# Side-chain variants of a nanobody against a FeoA-like protein

The target was a ferrous iron transporter FeoA-like domain-containing protein from Verrucomicrobiota, possibly represented here by a single domain.

Target sequence: MQATLDQPTDASNWSKLNHFNRGEKVRVRHLQGQESFCNRLREMGFCELSEVQILNNNGAMLCQVCGAKVCLSRQVADSILVSPSSC

Starting nanobody (VHH): EVQLVESGGGLVQPGGSLRLSCAASGFTDLNVEAIGWVRRAPGKGEELVARILPFNGSTSYADSVKGRFTISADISKNTAYLQMNSLRVEDTAVYYCARRDVFGAGPDDDFDYWGQGTLVTVSS

Computed backbone of the complex, before any changes:
């Protein structure tokens, strides 16, 4: 039997953006919140599968996404579920 | 332009209650805003008393008011409320409603829009 396709390496391993620190790269997996709030996140570049680089997580979350630096409060960042980038 | 109108302040005895309201006009969407009540007492700086993030229902309170004050929001009326119970003389202050875009730069208490303030006086 090959390596199983059902290994819990997908949605069950997603963590809040706040769990990652300077220098790490992550990928957006899910946006938690009402639709208008999530649409604002998408407008800022946080679409599913977007790559995000953490620039600073010392209070507010400073990250780079879609070529722009974005500063998010910790409360907003808690609404973004991500996985580690394979790179 | 967003305008915030506070109401509900006044004179009350210690142990009493007041309910402050903050109605907003203009193009606003509570789902993308942080809404706070900030008070300023004589001789003291500003104190963030309570904050609500309607997009996820999160609330927070200053230690000085926990258990006594409750912040809430009615998205359909674009209005936030502060229920103040068990009032003390130390709660005497001008109370300001304030809102910020949750995606703006800066700390959670760096508000973009402020009301005119409503005076709450707690006196025996």
């Amino acid at each position: 039997m090959q390596a199983t396709l059902d290994q819990p390496t997908d949605a069950s391993n997603w963590s809040k953006l706040n769990h990652f620190n300077r220098g790490e790269k992550v990928r957006v997996r899910h946006l938690q919140g009402q639709e208008s709030f999530c649409n604002r996140l998408r407008e800022m570049g946080f679409c599913e599968l977007s790559e995000v680089q953490i620039l600073n997580n010392n209070g507010a979350m400073l990250c780079q996404v879609c070529g722009a630096k974005v500063c998010l409060s910790r409360q907003v960042a808690d609404s973004i579920l991500v996985s580690p980038s394979s790179c | 332009e967003v305008q915030l109108v506070e109401s509900g302040g006044g004179l009350v005895q210690p142990g009493g209650s007041l309910r402050l309201s903050c109605a907003a006009s203009g193009f606003t969407d509570l789902n993308v805003e942080a809404i706070g009540w900030v008070r300023r007492a004589p001789g003291k700086g500003e104190e963030l008393v309570a904050r609500i993030l309607p997009f996820n229902g999160s609330t927070s309170y200053a230690d000085s008011v926990k258990g006594r004050f409750t912040i809430s929001a009615d998205i359909s009326k674009n209005t936030a409320y502060l229920q103040m119970n068990s009032l003390r003389v130390e709660d005497t202050a001008v109370y300001y409603c304030a809102r910020r875009d949750v995606f703006g730069a800066g700390p959670d208490d760096d508000f973009d829009y402020w009301g005119q303030g409503t005076l709450v006086t707690v006196s025996s």

The site on the target combined helical residues (Ser36, Phe37, Arg40, Leu41, Met44, Gln75, Val76 and Ser79), strand residues Cys71 and Leu72, and loop residues Gln34, Ala60 and Ser73. Numbering runs sequentially along each chain rather than following an antibody scheme, and all mutations are in the binder.

All structures and outcomes described here were computed, and none was measured in an experiment. Each variant was made from, and compared with, the best design up to that point, called the current lead. The first lead was the starting nanobody, which had no reliably predicted position on the target.

## 1. Phe55Met

Phe55Met, in CDR2, was disfavored by the calculation. Methionine kept the position hydrophobic but exchanged a flat ring for a flexible chain. Neither design could be placed on the target with confidence, so no particular contact can be blamed.

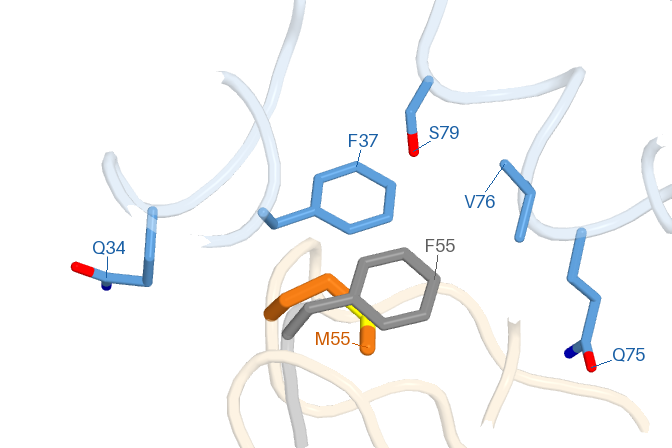
Phe55Met, with the old side chain in gray, the new one in orange, and target residues Gln34, Phe37, Gln75, Val76 and Ser79 in blue. These views use one predicted model apiece and draw its polar contacts as dashes; the description keeps to bonds found in a majority of the models.

## 2. Phe103Ile

For Phe103Ile, in CDR3, the predicted effect was negative. Isoleucine is smaller than phenylalanine and branches close to the backbone. There was no dependable pose before or after, but the result hinted that hydrophobicity alone was not enough here.

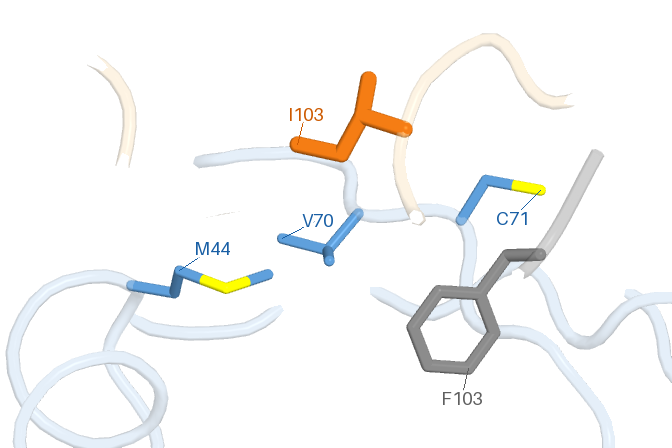
Phe103Ile near target Met44, Val70 and Cys71, with the old binder laid onto the new pose.

## 3. Phe55Ile

Phe55Ile was predicted to weaken binding, leaving the starting sequence as the current lead. The placement again remained uncertain. Two nonaromatic hydrophobic residues had now fallen short at this CDR2 position, suggesting a preference for the ring.

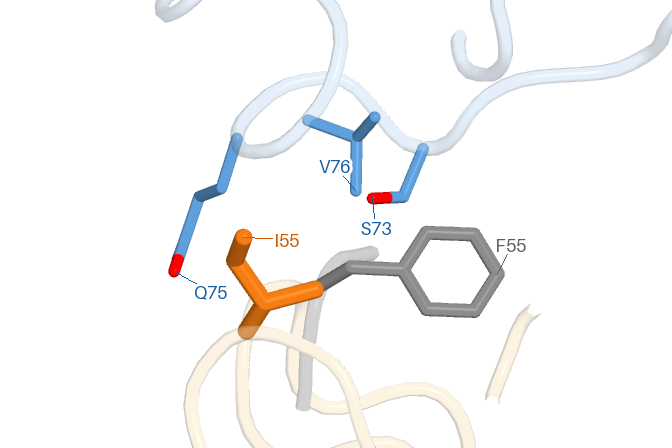
Phe55Ile near target Ser73, Gln75 and Val76, with the old binder laid onto the new pose.

## 4. Ala105Val

Ala105Val, in CDR3, was predicted to stabilize the complex, and this variant became the current lead. The nanobody now took up a defined pose, with its Val105 resting against the target's strand residues Cys71 and Leu72. Valine offers more nonpolar surface than alanine while adding little flexibility, which probably helped seat the loop on this hydrophobic stretch.

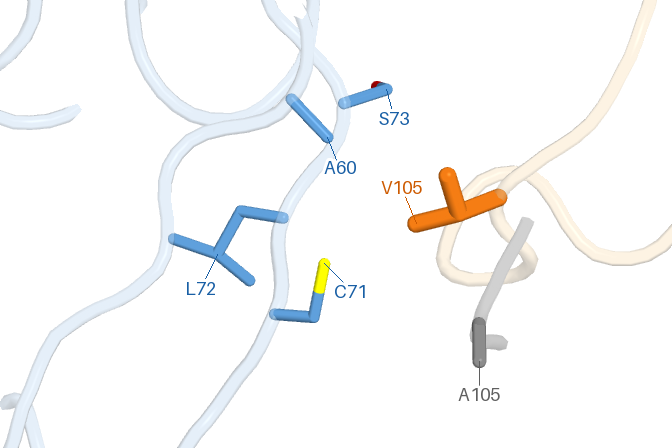
Ala105Val beside target Ala60, Cys71, Leu72 and Ser73.

## 5. Phe103Tyr

Phe103Tyr had a strongly negative predicted effect. In the current lead, the binder's Phe103 nestled among target Phe37, Arg40, Leu41, Met44 and Val76, whereas the tyrosine variant had no reliable pose. Tyrosine adds only a hydroxyl, but this largely nonpolar pocket may have offered it neither room nor a hydrogen-bond partner.

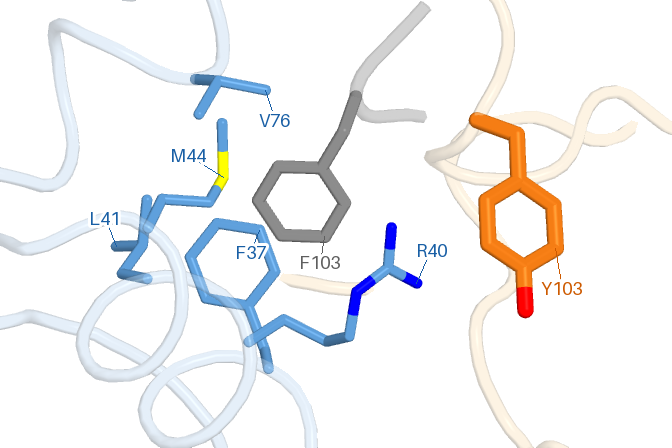
Phe103Tyr overlaid on the earlier pose, among target Phe37, Arg40, Leu41, Met44 and Val76.

## 6. Leu53Asn

Leu53Asn, in CDR2, was predicted to destabilize the complex severely. The leucine had lain against target Gln75, and with asparagine the binding arrangement became uncertain. A polar neighbor does not always call for a polar partner: glutamine also presents methylene groups, which leucine may have covered better.

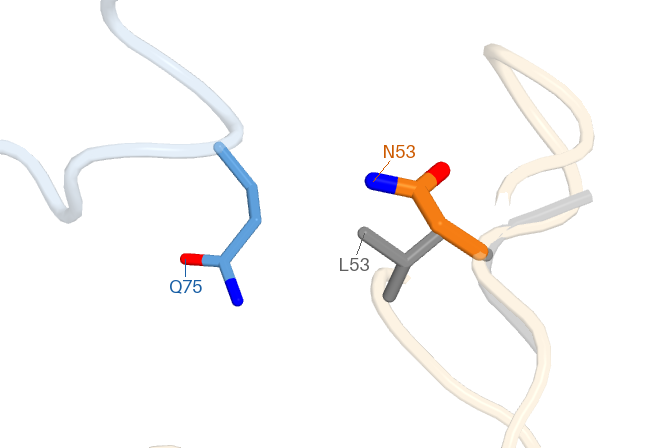
Leu53Asn overlaid on the earlier pose, next to target Gln75.

## 7. Asp101Glu

Asp101Glu, in CDR3, was heavily disfavored by the calculation. The aspartate had formed a salt bridge with target Arg40, while the glutamate variant could not be positioned reliably. Since the charge was unchanged, the likely problem was geometry, with one extra methylene displacing the carboxylate or disturbing the loop.

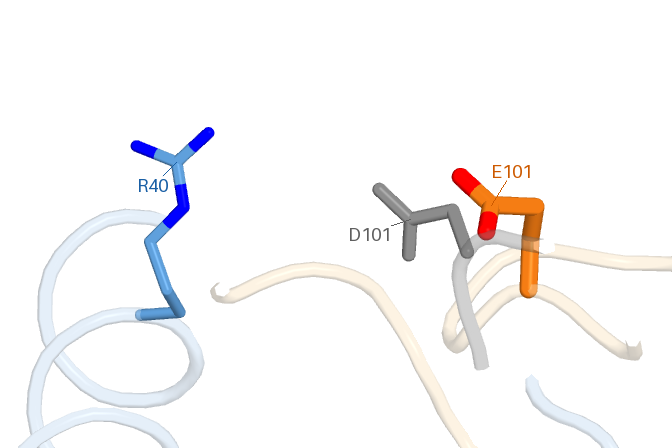
Asp101Glu with target Arg40.

## 8. Phe55Leu

Phe55Leu was predicted to weaken binding greatly. The binder's Phe55 had leaned on target Phe37, and no convincing pose remained with leucine. An aliphatic side chain cannot reproduce the contact between two aromatic rings, an explanation that would also fit the methionine and isoleucine results.

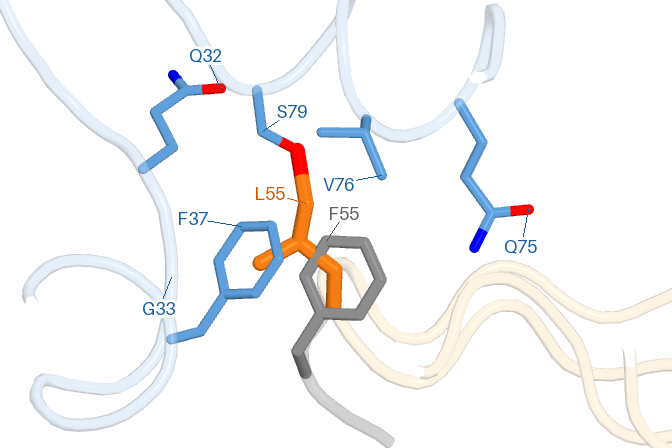
Phe55Leu with target Gln32, Gly33, Phe37, Gln75, Val76 and Ser79.

## 9. Ser58Glu

With Ser58Glu, in CDR2, the predicted effect was positive. Serine had made no lasting contact with the target, but glutamate both hydrogen-bonded to target Gln75 and lay against it. The binder's Phe55 also gained a contact with that glutamine. The longer side chain presumably brought a hydrogen-bond acceptor within reach of the amide. Glu58 joined Val105 in the current lead.

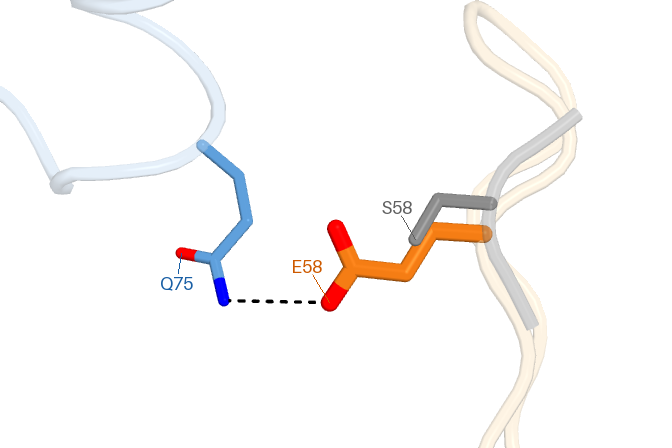
Ser58Glu with target Gln75.

## 10. Val32Lys

Val32Lys, in CDR1, was predicted to destabilize the complex. Valine had sat against target Phe37, whereas lysine only grazed target Ser36, Phe37 and Arg40. The salt bridge between binder Asp101 and target Arg40 also disappeared. A positive charge so near the arginine may have disrupted that pairing, in addition to the loss of nonpolar packing.

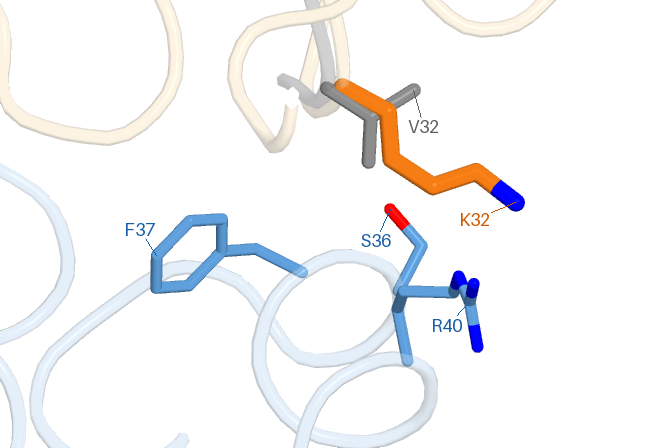
Val32Lys near target Ser36, Phe37 and Arg40.

## 11. Phe55Glu

Phe55Glu was strongly disfavored by the calculation. The ring had contacted both Phe37 and Gln75 of the target, and its replacement left the pose unresolved. Although glutamate had suited binder position 58, here it probably removed aromatic packing and put a charge where shedding water would be costly.

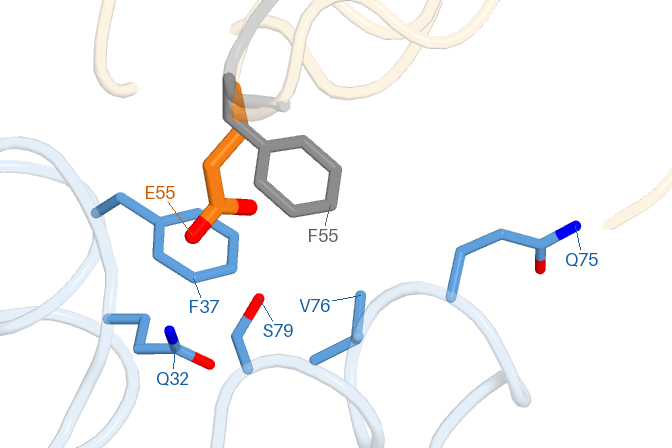
Phe55Glu overlaid on the earlier pose, with target Gln32, Phe37, Gln75, Val76 and Ser79.

## 12. Phe103Trp

Phe103Trp was predicted to weaken binding substantially. Phenylalanine had fitted among target Phe37, Arg40, Leu41, Met44 and Val76, but tryptophan yielded no trustworthy placement. Its larger indole may have overfilled the pocket. Together with the tyrosine result, this argued that aromatic character had to come with the appropriate size.

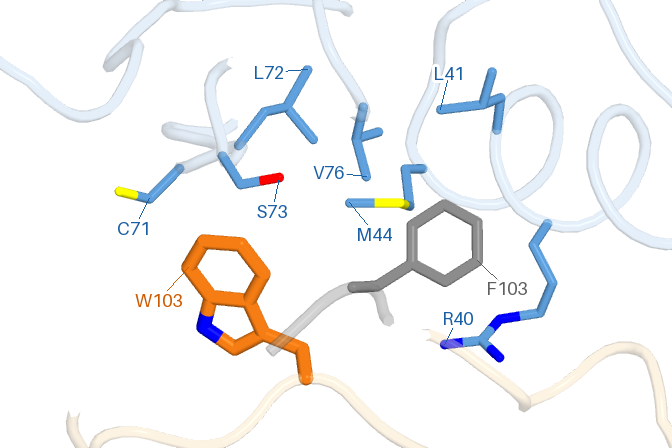
Phe103Trp overlaid on the earlier pose, with target Arg40, Leu41, Met44, Cys71, Leu72, Ser73 and Val76.

## 13. Phe55Gln

For Phe55Gln, the predicted effect was large and negative. The ring's contacts with target Phe37 and Gln75 gave way to an ill-defined complex. Because glutamine is neutral, charge alone was unlikely to explain the earlier glutamate result. Loss of the aromatic ring was common to every substitution at this position.

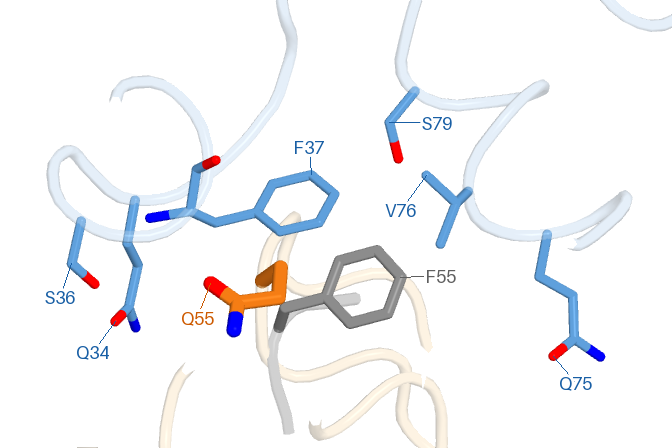
Phe55Gln with target Gln34, Ser36, Phe37, Gln75, Val76 and Ser79.

## 14. Phe103Tyr

Phe103Tyr, this time in the lead carrying Glu58, was again heavily disfavored by the calculation. Phenylalanine had occupied the same pocket around target Leu41 and Met44, and tyrosine once more left the pose in doubt. The added hydrogen bond in CDR2 evidently did not make this CDR3 position more tolerant.

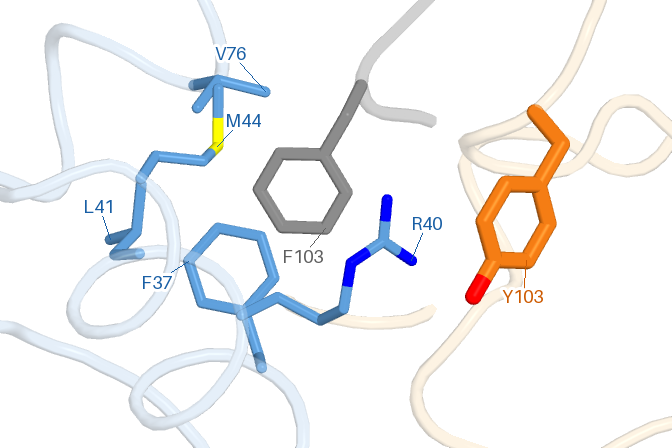
Phe103Tyr overlaid on the earlier pose, surrounded by target Phe37, Arg40, Leu41, Met44 and Val76.

## 15. Asn56Val

Asn56Val, in CDR2, was predicted to destabilize the complex markedly. Asparagine had only brushed target Gln75, yet the valine variant had no settled pose. So light a contact does not explain the loss. One possibility is that asparagine supported a loop conformation that a beta-branched residue could not easily adopt.

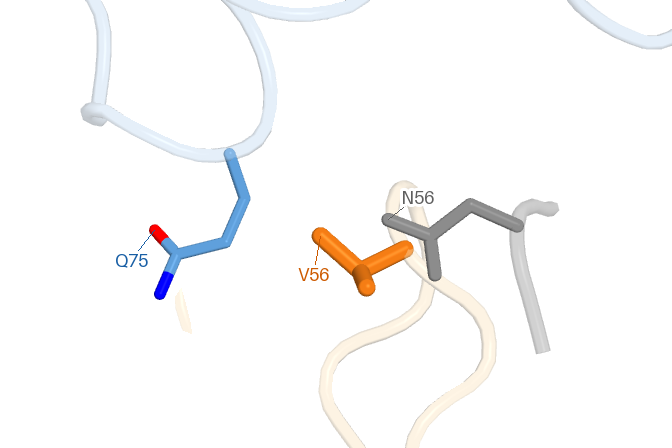
Asn56Val near target Gln75.

## 16. Asn56Gln

Asn56Gln also had a strongly negative predicted effect. Glutamine preserved the amide of a residue that had scarcely reached target Gln75, but the nanobody could no longer be placed with confidence. Asparagine often supports tight turns in ways that glutamine and valine do not, so a role in shaping CDR2 would fit both results, though it remains an inference.

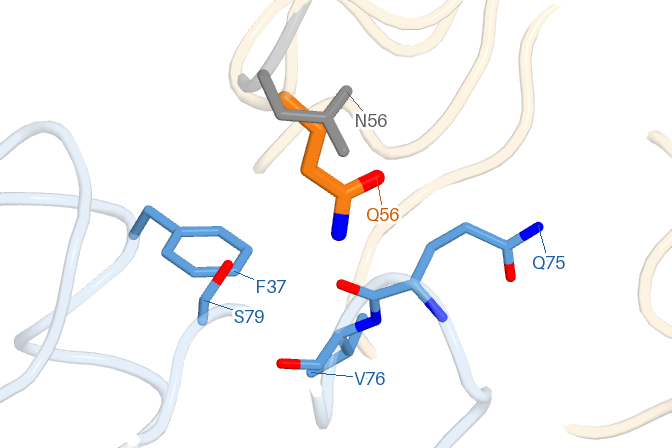
Asn56Gln overlaid on the earlier pose, with target Phe37, Gln75, Val76 and Ser79.

## 17. Gly104Arg

Gly104Arg, in CDR3, was predicted to strengthen binding and was carried into the current lead. Neither glycine nor arginine made a persistent contact with the target, but the binder's nearby Val102 now packed against target Val76. The benefit may therefore have been indirect, with the removal of a flexible glycine restricting the loop to a useful shape. Whether arginine in particular was needed was not tested.

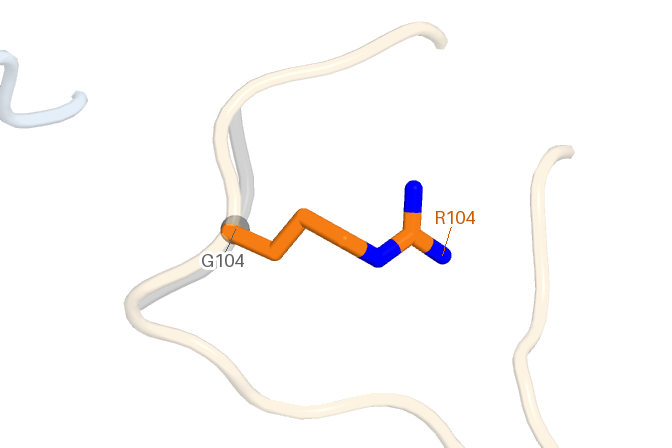
Gly104Arg, with no target residue close enough to be drawn.

## 18. Asp101Arg

Asp101Arg was predicted to weaken binding sharply. It replaced the salt-bridge partner of target Arg40 with a bulky residue of the same charge as that arginine, and no credible pose remained. Repulsion probably contributed, although the glutamate result suggested that this position needed a short side chain as well as a negative one.

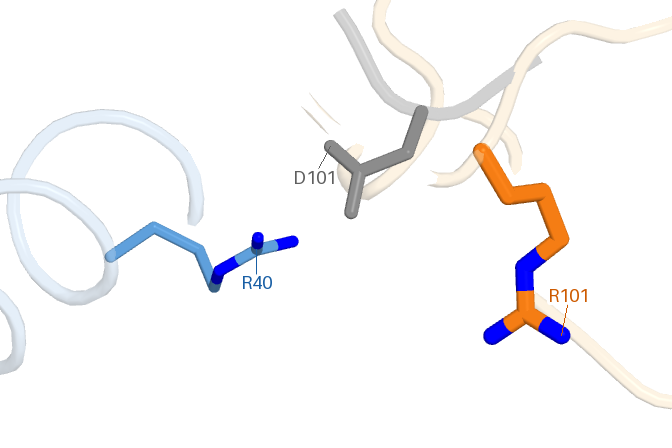
Asp101Arg overlaid on the earlier pose, next to target Arg40.

## 19. Phe103Lys

Phe103Lys was strongly disfavored by the calculation. The ring's packing with target Phe37, Arg40, Leu41, Met44 and Val76 was lost along with any well-defined pose. Lysine's slender chain would probably fill this pocket poorly, and its charge would sit among nonpolar residues and close to the target's arginine.

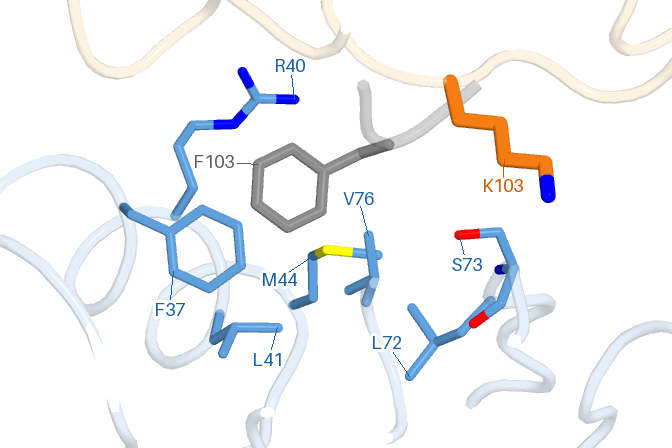
Phe103Lys overlaid on the earlier pose, with target Phe37, Arg40, Leu41, Met44, Leu72, Ser73 and Val76.

## The best design and what the predictions favor

The best design combined Ala105Val, Ser58Glu and Gly104Arg. The calculation favored it over the starting nanobody by a wide margin, and its interface was predicted with moderate confidence.

Final sequence: EVQLVESGGGLVQPGGSLRLSCAASGFTDLNVEAIGWVRRAPGKGEELVARILPFNGETSYADSVKGRFTISADISKNTAYLQMNSLRVEDTAVYYCARRDVFRVGPDDDFDYWGQGTLVTVSS

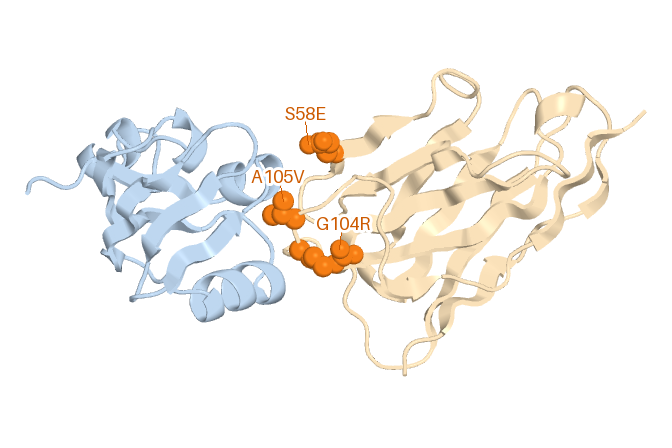
The whole final complex, with the target in pale blue, the binder in pale orange, and the side chains that differ from the start as orange spheres.

Against this target, the predictions favor a closely fitted hydrophobic center built on two phenylalanines. Binder Phe103 occupied the pocket formed by target Phe37, Arg40, Leu41, Met44 and Val76, while binder Phe55 covered target Phe37, Gln75 and Val76. Aliphatic binder residues extended this surface: Val105 on target Cys71 and Leu72, Val102 on target Val76, and Leu53 on target Gln75.

Around that center, they favor polar groups with suitable reach. That meant a short aspartate at binder position 101 for target Arg40, and a longer glutamate at position 58 for target Gln75. In CDR1, Asp29 and Asn31 hydrogen-bonded to target Ser36, and Asn31 also lay against target Gln34, although neither position was varied. Binder Asn56 and Arg104 were preferred despite little or no direct contact, possibly because of their effects on loop shape.

The predictions argue against replacing either phenylalanine, even with a close relative, and against swapping binder Leu53 for a small polar residue or altering Asn56. They also disfavor lengthening binder Asp101 or placing a positive charge near target Arg40, whether from binder position 32, 101 or 103.